Fitting a nanobody to a phage tail assembly chaperone

A helical surface that mixes greasy side chains with acidic ones poses a chemical problem: a binder must cover nonpolar patches without stranding charges away from water. The target here is a tail assembly chaperone from an unclassified Caudoviricetes phage, possibly a single domain of it. All structures and binding effects described are computed, and none is measured in a laboratory.

Target: MTKDIKKLTLDELKKQDERLDKQFDAYISIGDDVYEVKIDEVFRTSKQGKVLDDMIAFFQEGGKRLELLELATPYTSLLLIKHFTDLEIPDDFDDAIAHLQSLIDLGVFEAILNELPEKEVVKTYDKLRDVLNEMTNRFEIAQAEADLVAEQLENEVVKKMFVDGEIETDKQE

Starting nanobody: QVQLQESGGGLVQPGGSLRLSCAASGSNLIIFDVGWYRQPPGKQREWVATILVFGITKYADSVKGRFAISRDNAKNTVYLQMNDLKPEDTAVYYCNAKLVSRESWGQGTQVTVSS

Predicted starting complex, target first:
Amino acid sequence: MTKDIKKLTLDELKKQDERLDKQFDAYISIGDDVYEVKIDEVFRTSKQGKVLDDMIAFFQEGGKRLELLELATPYTSLLLIKHFTDLEIPDDFDDAIAHLQSLIDLGVFEAILNELPEKEVVKTYDKLRDVLNEMTNRFEIAQAEADLVAEQLENEVVKKMFVDGEIETDKQE
Amino acid sequence: QVQLQESGGGLVQPGGSLRLSCAASGSNLIIFDVGWYRQPPGKQREWVATILVFGITKYADSVKGRFAISRDNAKNTVYLQMNDLKPEDTAVYYCNAKLVSRESWGQGTQVTVSS
């Protein structure tokens, strides 16, 4: 068996690039209603980059609102839906979290994720793993440091109560 | 709905090794955080290890360095490699698959470490 060797002309490059836009149909049910979701057959590297950008923004927001960091795992999966399907996910972070909750409550979240091409999901996580691992580790270190600081402040308040008989409560920012 | 079946438990001498398997059907495990928990005799179930949906692993302090969790996506299976086993590791081991608020559990596999 012989394979044809071709020149990578501009026309041939365009043809190959257009193949990256191919989608397949998946069907999900909510009660008796059936909905169509279009899913990318191949996950473009540029869209994988958008997933990374969104995760970086998520961890930056998580530093301000520590309660959100428990959502890191489901949010990563939501970003696969956002960038590799035609299901609309809001850009606003709080709206996206509310949307995530709706998808979970309706049973749609798992159903859509199950339809994603497994090899493309694995490749995407492999490409992002070192970055996501580093960000997750920084989150754990920051949480441990915050816990230590809170403990130290509590101890200083108690020490000041016994030494001075007063607690300094007014601080200028 | 995901169904989980553990296997690989048994009787082993201290210092020995076992590999537990958690095979899934009905759904692809790649979309779940998958964990191993254990219930020692007369005690409450305790967390052992987790592999997150994006592949990062976490371990309880008591097993860190001795246990390794891994995933074989082609077989839809998660493994727990247990090395340098101690009598304290004796427990029923359970596989858990979590998708946000939804959890699925296996029926458990017995691991007994006896001198």
């Amino acid at each position: 068996m012989t394979k044809d060797i071709k020149k990578l002309t501009l026309d041939e490059l365009k043809k190959q690039d257009e193949r990256l836009d191919k989608q397949f149909d998946a069907y999900i049910s909510i009660g008796d209603d059936v909905y169509e979701v279009k899913i990318d057959e191949v996950f473009r590297t540029s869209k994988q980059g958008k997933v990374l950008d969104d995760m970086i923004a998520f961890f930056q927001e998580g530093g301000k609102r520590l309660e959100l960091l428990e959502l890191a795992t489901p949010y990563t999966s939501l970003l696969l839906i956002k960038h590799f399907t035609d299901l609309e996910i809001p850009d606003d972070f709080d709206d996206a979290i509310a949307h995530l909750q709706s998808l979970i409550d309706l049973g749609v979240f798992e159903a859509i994720l199950n339809e994603l091409p497994e090899k493309e999901v694995v490749k995407t996580y492999d490409k992002l793993r070192d970055v996501l691992n580093e960000m997750t580790n920084r989150f754990e270190i920051a949480q441990a440091e915050a816990d230590l600081v809170a403990e130290q402040l509590e101890n200083e308040v108690v020490k000041k109560m016994f030494v001075d008989g007063e607690i300094e409560t007014d601080k200028q920012e | 709905q995901v169904q989980l079946q553990e296997s690989g438990g048994g009787l082993v001498q201290p210092g020995g090794s076992l590999r537990l398997s958690c095979a899934a059907s009905g759904s692809n495990l790649i979309i779940f955080d998958v964990g191993w928990y254990r219930q020692p005799p007369g005690k409450q179930r305790e967390w052992v290890a987790t592999i997150l949906v994006f592949g990062i692993t976490k371990y309880a302090d008591s097993v860190k360095g001795r246990f390794a969790i891994s995933r074989d996506n082609a077989k839809n299976t998660v493994y727990l490699q247990m090395n340098d086993l101690k009598p304290e590791d004796t427990a029923v081991y359970y596989c858990n698959a979590k998708l946000v608020s939804r959890e699925s559990w296996g029926q458990g596999t017995q691991v007994t470490v006896s001198s």

Numbering runs sequentially along each chain, not by an antibody scheme. Each step makes substitutions in the binder's running best and is compared with it.

What follows from N28L/I31F/V100A? In CDR1, Asn28 hydrogen-bonds to target Asn114 and Glu118, and Ile31 touches target Glu110 and Leu113; in CDR3, Val100 meets target Pro74, Ile104 and Phe109. The result is a predicted gain, and it becomes the running best. In a shifted pose, Leu28 lies against Glu118 and Val121, Phe31 covers Leu113 and Val121, and Ala100 only grazes Ile104. Better nonpolar coverage may help, but no single substitution can take the credit.

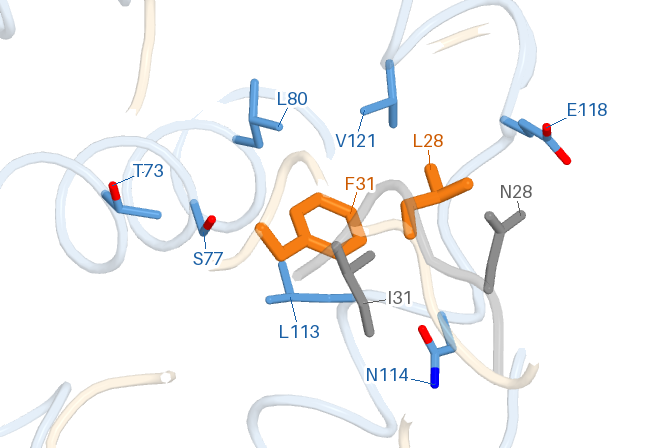
I31F and N28L near target Leu113, Glu118 and Val121, with old side chains gray, new ones orange and target residues blue. Dashes in these pictures mark polar contacts in a single prediction; the text follows the consensus of the predictions, so the two can differ.

What does I30V do in CDR1, where Ile30 rests on target Tyr125? Predicted binding is stronger, and Val30 is carried forward. It keeps that contact, and binder Phe31 now reaches Tyr125 too, although binder Phe54 and Asn73 each lose an interaction with it. Removing one carbon may let the loop settle around the ring.

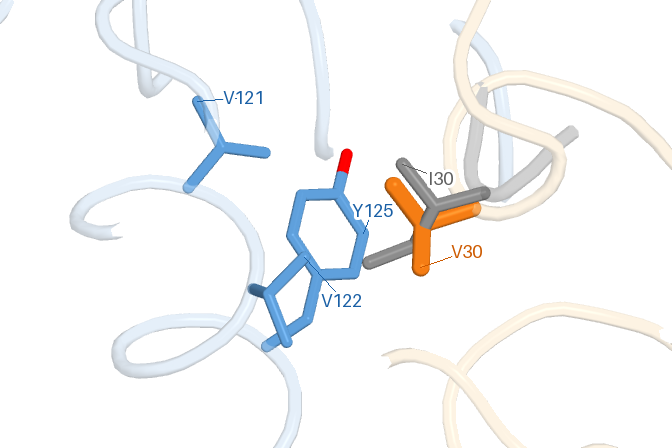
I30V beside target Val121, Val122 and Tyr125.

How does L52Q fare, given that Leu52 in CDR2 just brushes target Thr73? It brings a large predicted loss, with no reliable binding arrangement. So light a contact does not explain this; the leucine may support the loop's shape.

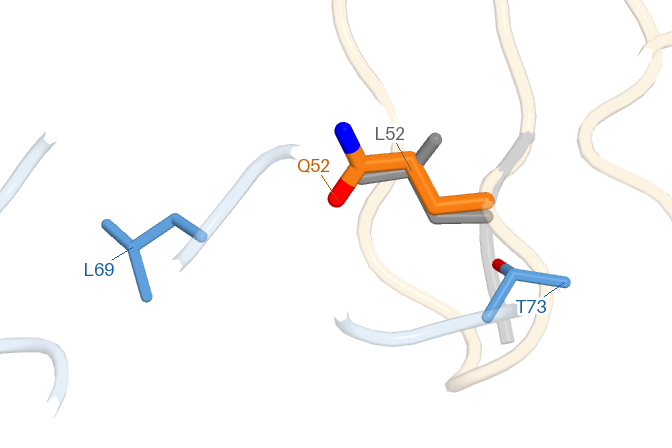
L52Q overlaid on the earlier pose, near target Leu69 and Thr73.

What happens when V30M lengthens the side chain resting on target Tyr125? The variant underperforms badly in silico. Met30 also reaches target Val121 and Val122, but binder Phe31 loses Tyr125, and framework Asn73 loses its hydrogen bond to target Asp126. The extra length probably displaces useful neighbors.

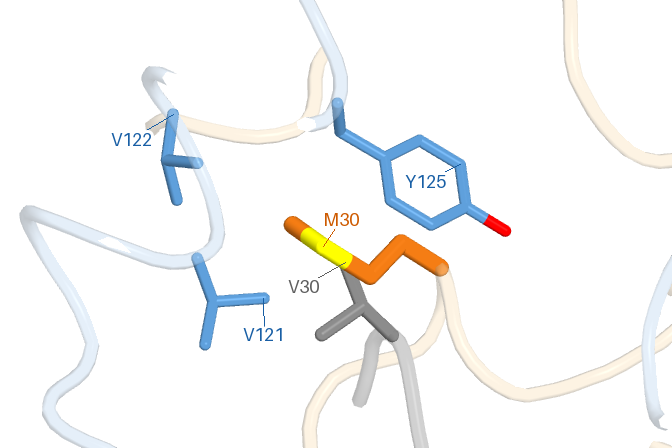
V30M with target Val121, Val122 and Tyr125.

What is the effect of F31L, replacing a ring that spans target Leu113, Val121 and Tyr125? The design is less likely to bind, by the model. Leu31 retains only Tyr125, suggesting that it is too small to bridge the patch.

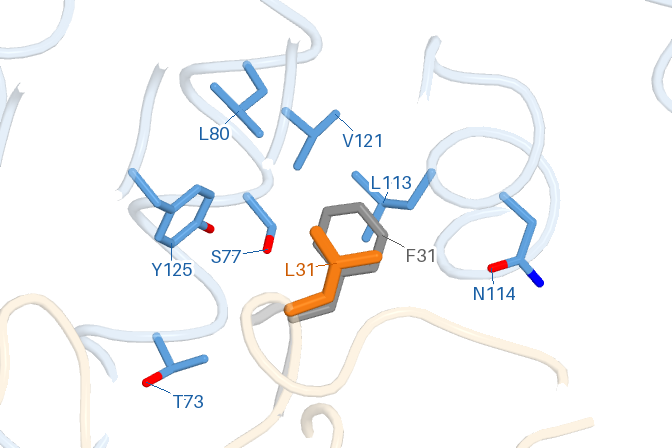
F31L near target Leu113, Val121 and Tyr125.

How does F54N play out in CDR2, where Phe54 nestles among target Met55, Phe59, Thr76, Leu128, Arg129 and Leu132? Predicted binding is much weaker. Asn54 touches only Leu132, the pose shifts, and binder Val53 and Arg102 each lose a polar bond. A small amide probably cannot fill this largely hydrophobic pocket.

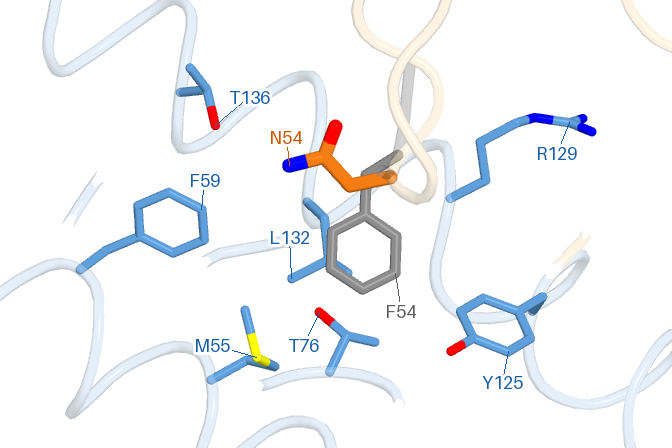
F54N among target Met55, Phe59, Thr76 and Leu132.

What comes of F31N/V53M/F54D? Both phenylalanines sit on the nonpolar surfaces just described, while Val53 in CDR2 contacts target Ala72, Thr73, Thr76 and Tyr125. The combination is predicted to be strongly deleterious, and no dependable pose emerges. Trading two rings for polar groups is a plausible cause, though the three effects cannot be separated.

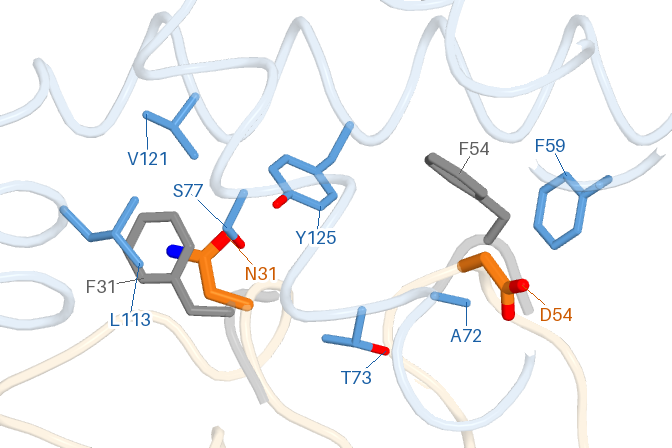
F54D and F31N overlaid on the earlier pose, near target Phe59, Leu113 and Tyr125.

How does the design respond to L28E, with Leu28 lying against target Glu118, Val121 and Val122? The predicted loss is large, and the binder finds no convincing placement. A carboxylate would probably be repelled by Glu118 and suit the valines poorly.

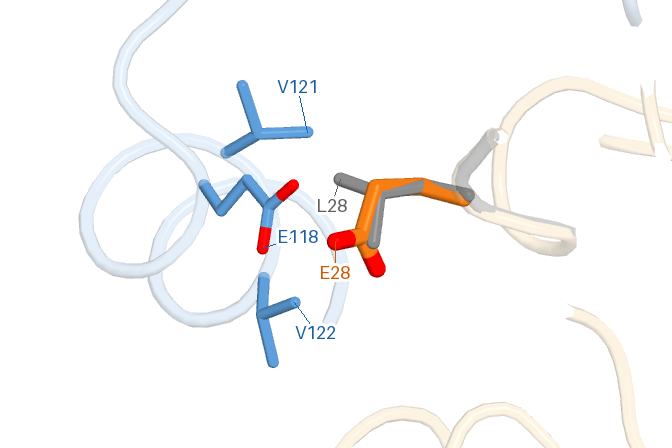
L28E overlaid on the earlier pose, beside target Glu118, Val121 and Val122.

What does A100R do at the binder's contact with target Ile104? The variant is far less likely to bind, by the model. It adopts a different pose, with Arg100 forming salt bridges to target Asp126 and Asp130. Arginine may not fit the original site, and the new charge pairs apparently do not compensate.

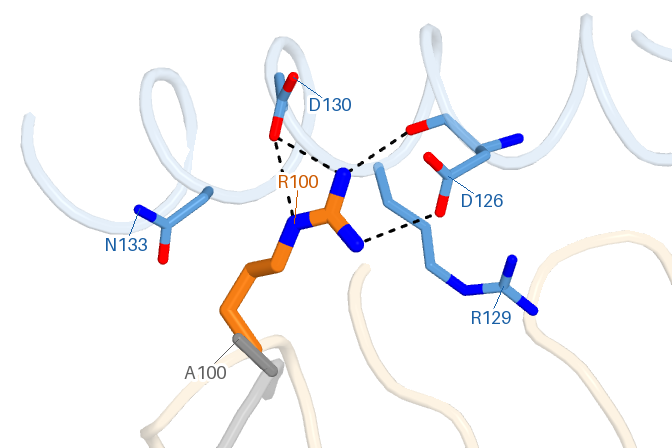
A100R near target Asp126, Arg129, Asp130 and Asn133, with the old binder overlaid on the new pose.

What if F31E puts an acid where the ring covers target Leu113, Val121 and Tyr125? Predicted binding is weaker. Glu31 still touches Leu113 and Tyr125 but misses Val121. Like leucine, it covers less of the patch, which may be the shared problem.

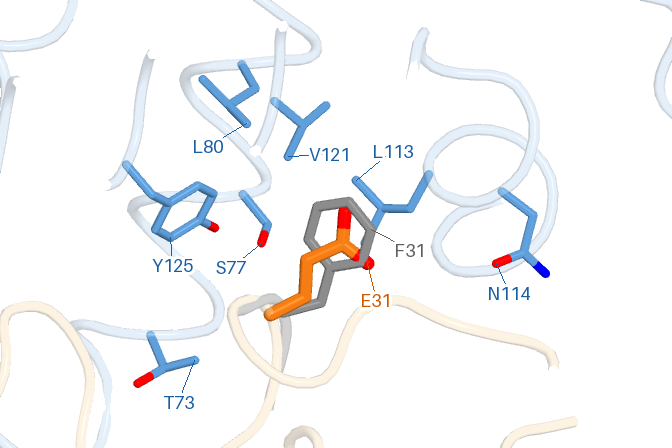
F31E near target Leu113, Val121 and Tyr125.

How does V53I compare, given that Val53 contacts target Ala72, Thr73, Thr76 and Tyr125 and hydrogen-bonds to Thr73 through its backbone? It underperforms in silico. Ile53 touches the same four residues, but the hydrogen bond disappears and binder Phe54 loses Thr76. Even one added carbon seems to crowd this spot.

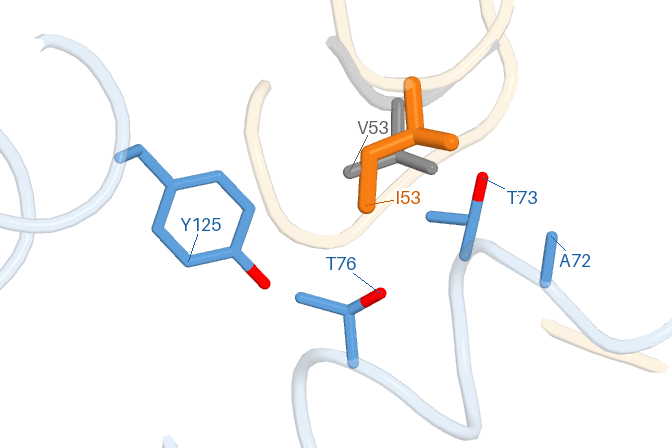
V53I among target Ala72, Thr73, Thr76 and Tyr125.

What results when V30Y places an aromatic ring at the contact with target Tyr125? A large predicted loss follows, without a trustworthy pose. Together with isoleucine and methionine, this suggests that position 30 has little room beyond valine.

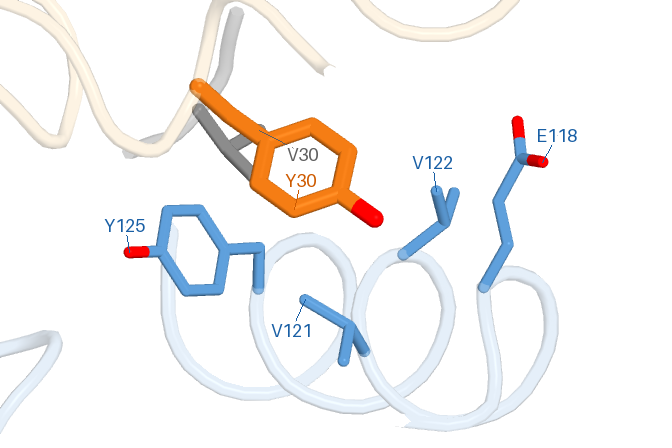
V30Y near target Glu118, Val121, Val122 and Tyr125.

How does S27N/D33E/V53R fare? In CDR1, Ser27 hydrogen-bonds to target Asn114 and Asp33 to target Thr73, which Val53 also contacts. Predicted binding is far weaker, and no arrangement is well supported. The bulky arginine is a suspect, but this step alone cannot assign blame.

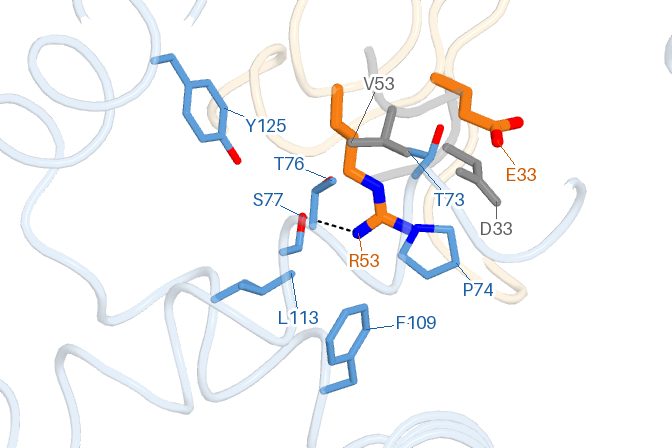
V53R and D33E near target Thr73, Thr76 and Tyr125.

What does V53R do by itself, in valine's place among target Ala72, Thr73, Thr76 and Tyr125? It is predicted to be strongly deleterious, again with no reliable pose. A long, charged side chain probably cannot fit here. This could account for the previous result, leaving S27N and D33E unresolved.

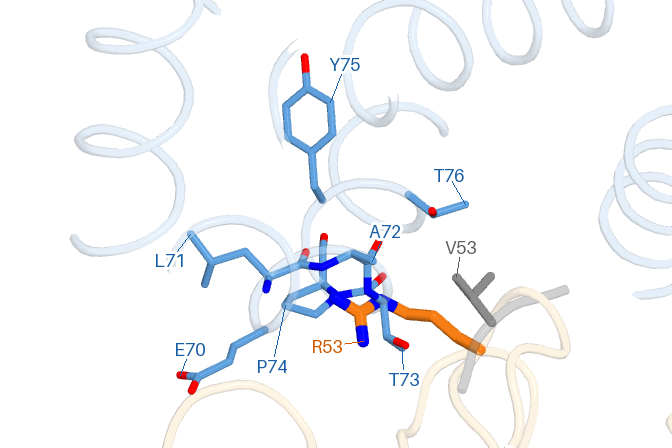
V53R overlaid on the earlier pose, near target Ala72, Thr73 and Thr76.

What follows from F32L/F54N/R102P? Phe32 in CDR1 skims target Thr73 and Glu110, Phe54 occupies its pocket, and Arg102 in CDR3 forms a salt bridge with Glu110. The variant underperforms severely in silico and has no credible placement. F54N alone already causes a large predicted loss, so little is learned about its partners.

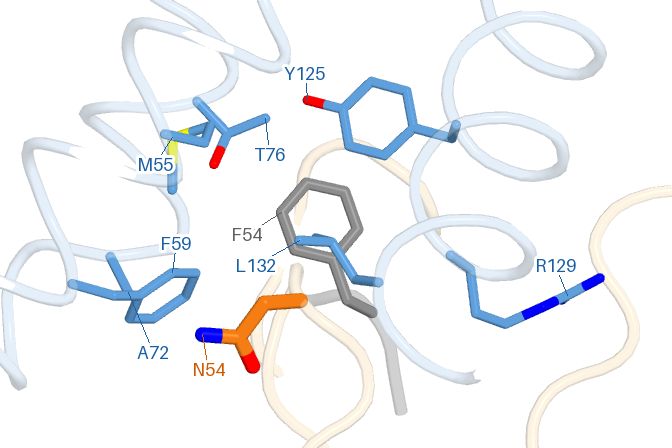
F54N overlaid on the earlier pose, near target Met55, Phe59 and Leu132.

And what of F32L/F54I/L99W, which alters the same two phenylalanines along with Leu99, a CDR3 residue resting on target Phe109 and Glu110? Predicted binding is much weaker, and the pose is uncertain. Isoleucine may underfill the pocket or tryptophan may crowd its site, but none of the three is tested alone.

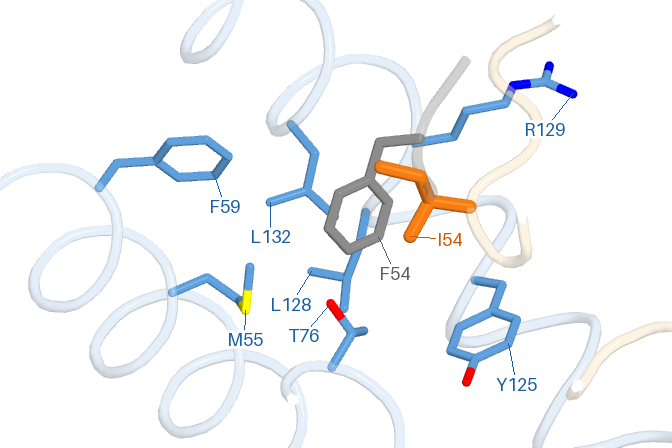
F54I among target Met55, Phe59, Leu128 and Leu132.

How does R102K affect the design, given the salt bridge from Arg102 to target Glu110? It is predicted to be about neutral, and the running best keeps arginine. Lys102 makes no persistent target contact, which suggests that this bridge contributes little.

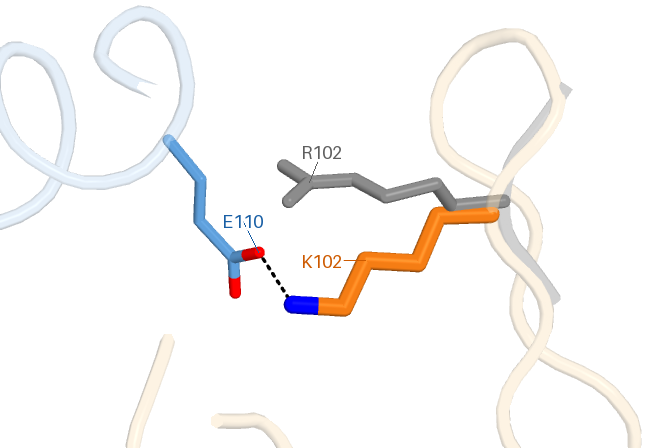
R102K beside target Glu110.

What happens with S27R, which replaces the serine hydrogen-bonded to target Asn114? The variant outperforms the running best in silico and takes its place. Arg27 trades that bond for a salt bridge with target Glu110, and binder Arg102 now also lies against this glutamate. A long, positive side chain probably suits this acidic spot.

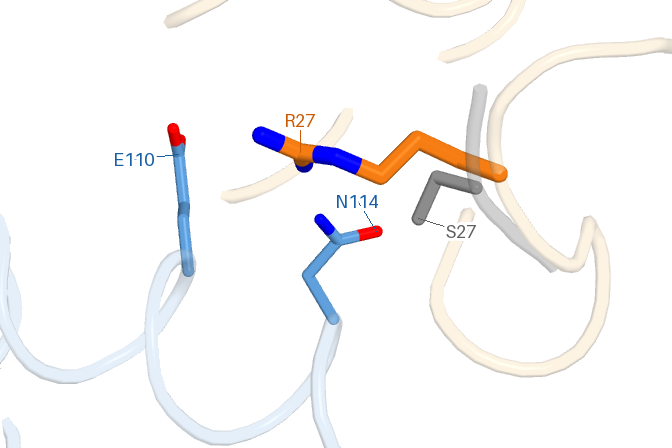
S27R with target Glu110 and Asn114.

The best design overall carries S27R/N28L/I30V/I31F/V100A. It shows a large predicted gain over the start, and its interface is modelled with confidence.

Best design: QVQLQESGGGLVQPGGSLRLSCAASGRLLVFFDVGWYRQPPGKQREWVATILVFGITKYADSVKGRFAISRDNAKNTVYLQMNDLKPEDTAVYYCNAKLASRESWGQGTQVTVSS

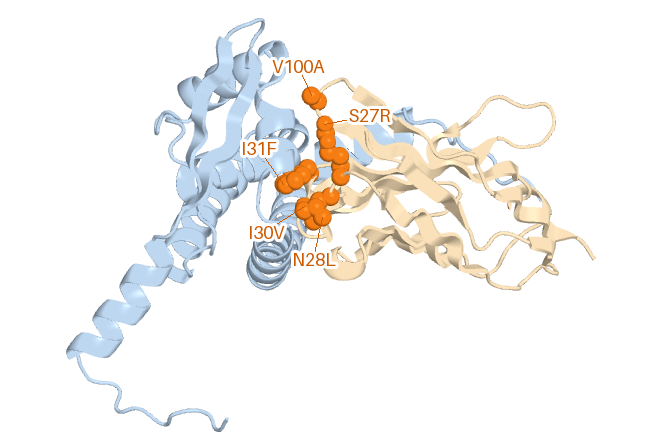
The whole final complex, with the target pale blue, the binder pale orange and side chains that differ from the start as orange spheres.

The predictions favor a binder whose CDR1 and CDR2 supply closely fitted nonpolar side chains. Phe54 fills the pocket around target Met55, Phe59 and Leu132, Phe31 spans target Leu113, Val121 and Tyr125, and Leu28 covers target Val121 and Val122. Compact valines suit positions 30 and 53, both touching Tyr125, and Leu52 is worth keeping despite its slight contact. Arginine at position 27 complements target Glu110, while position 102 accepts arginine or lysine. The predictions argue against extra bulk at 30 or 53, acids at 28 or 31, arginine at 100, and giving up either ring at 31 or 54.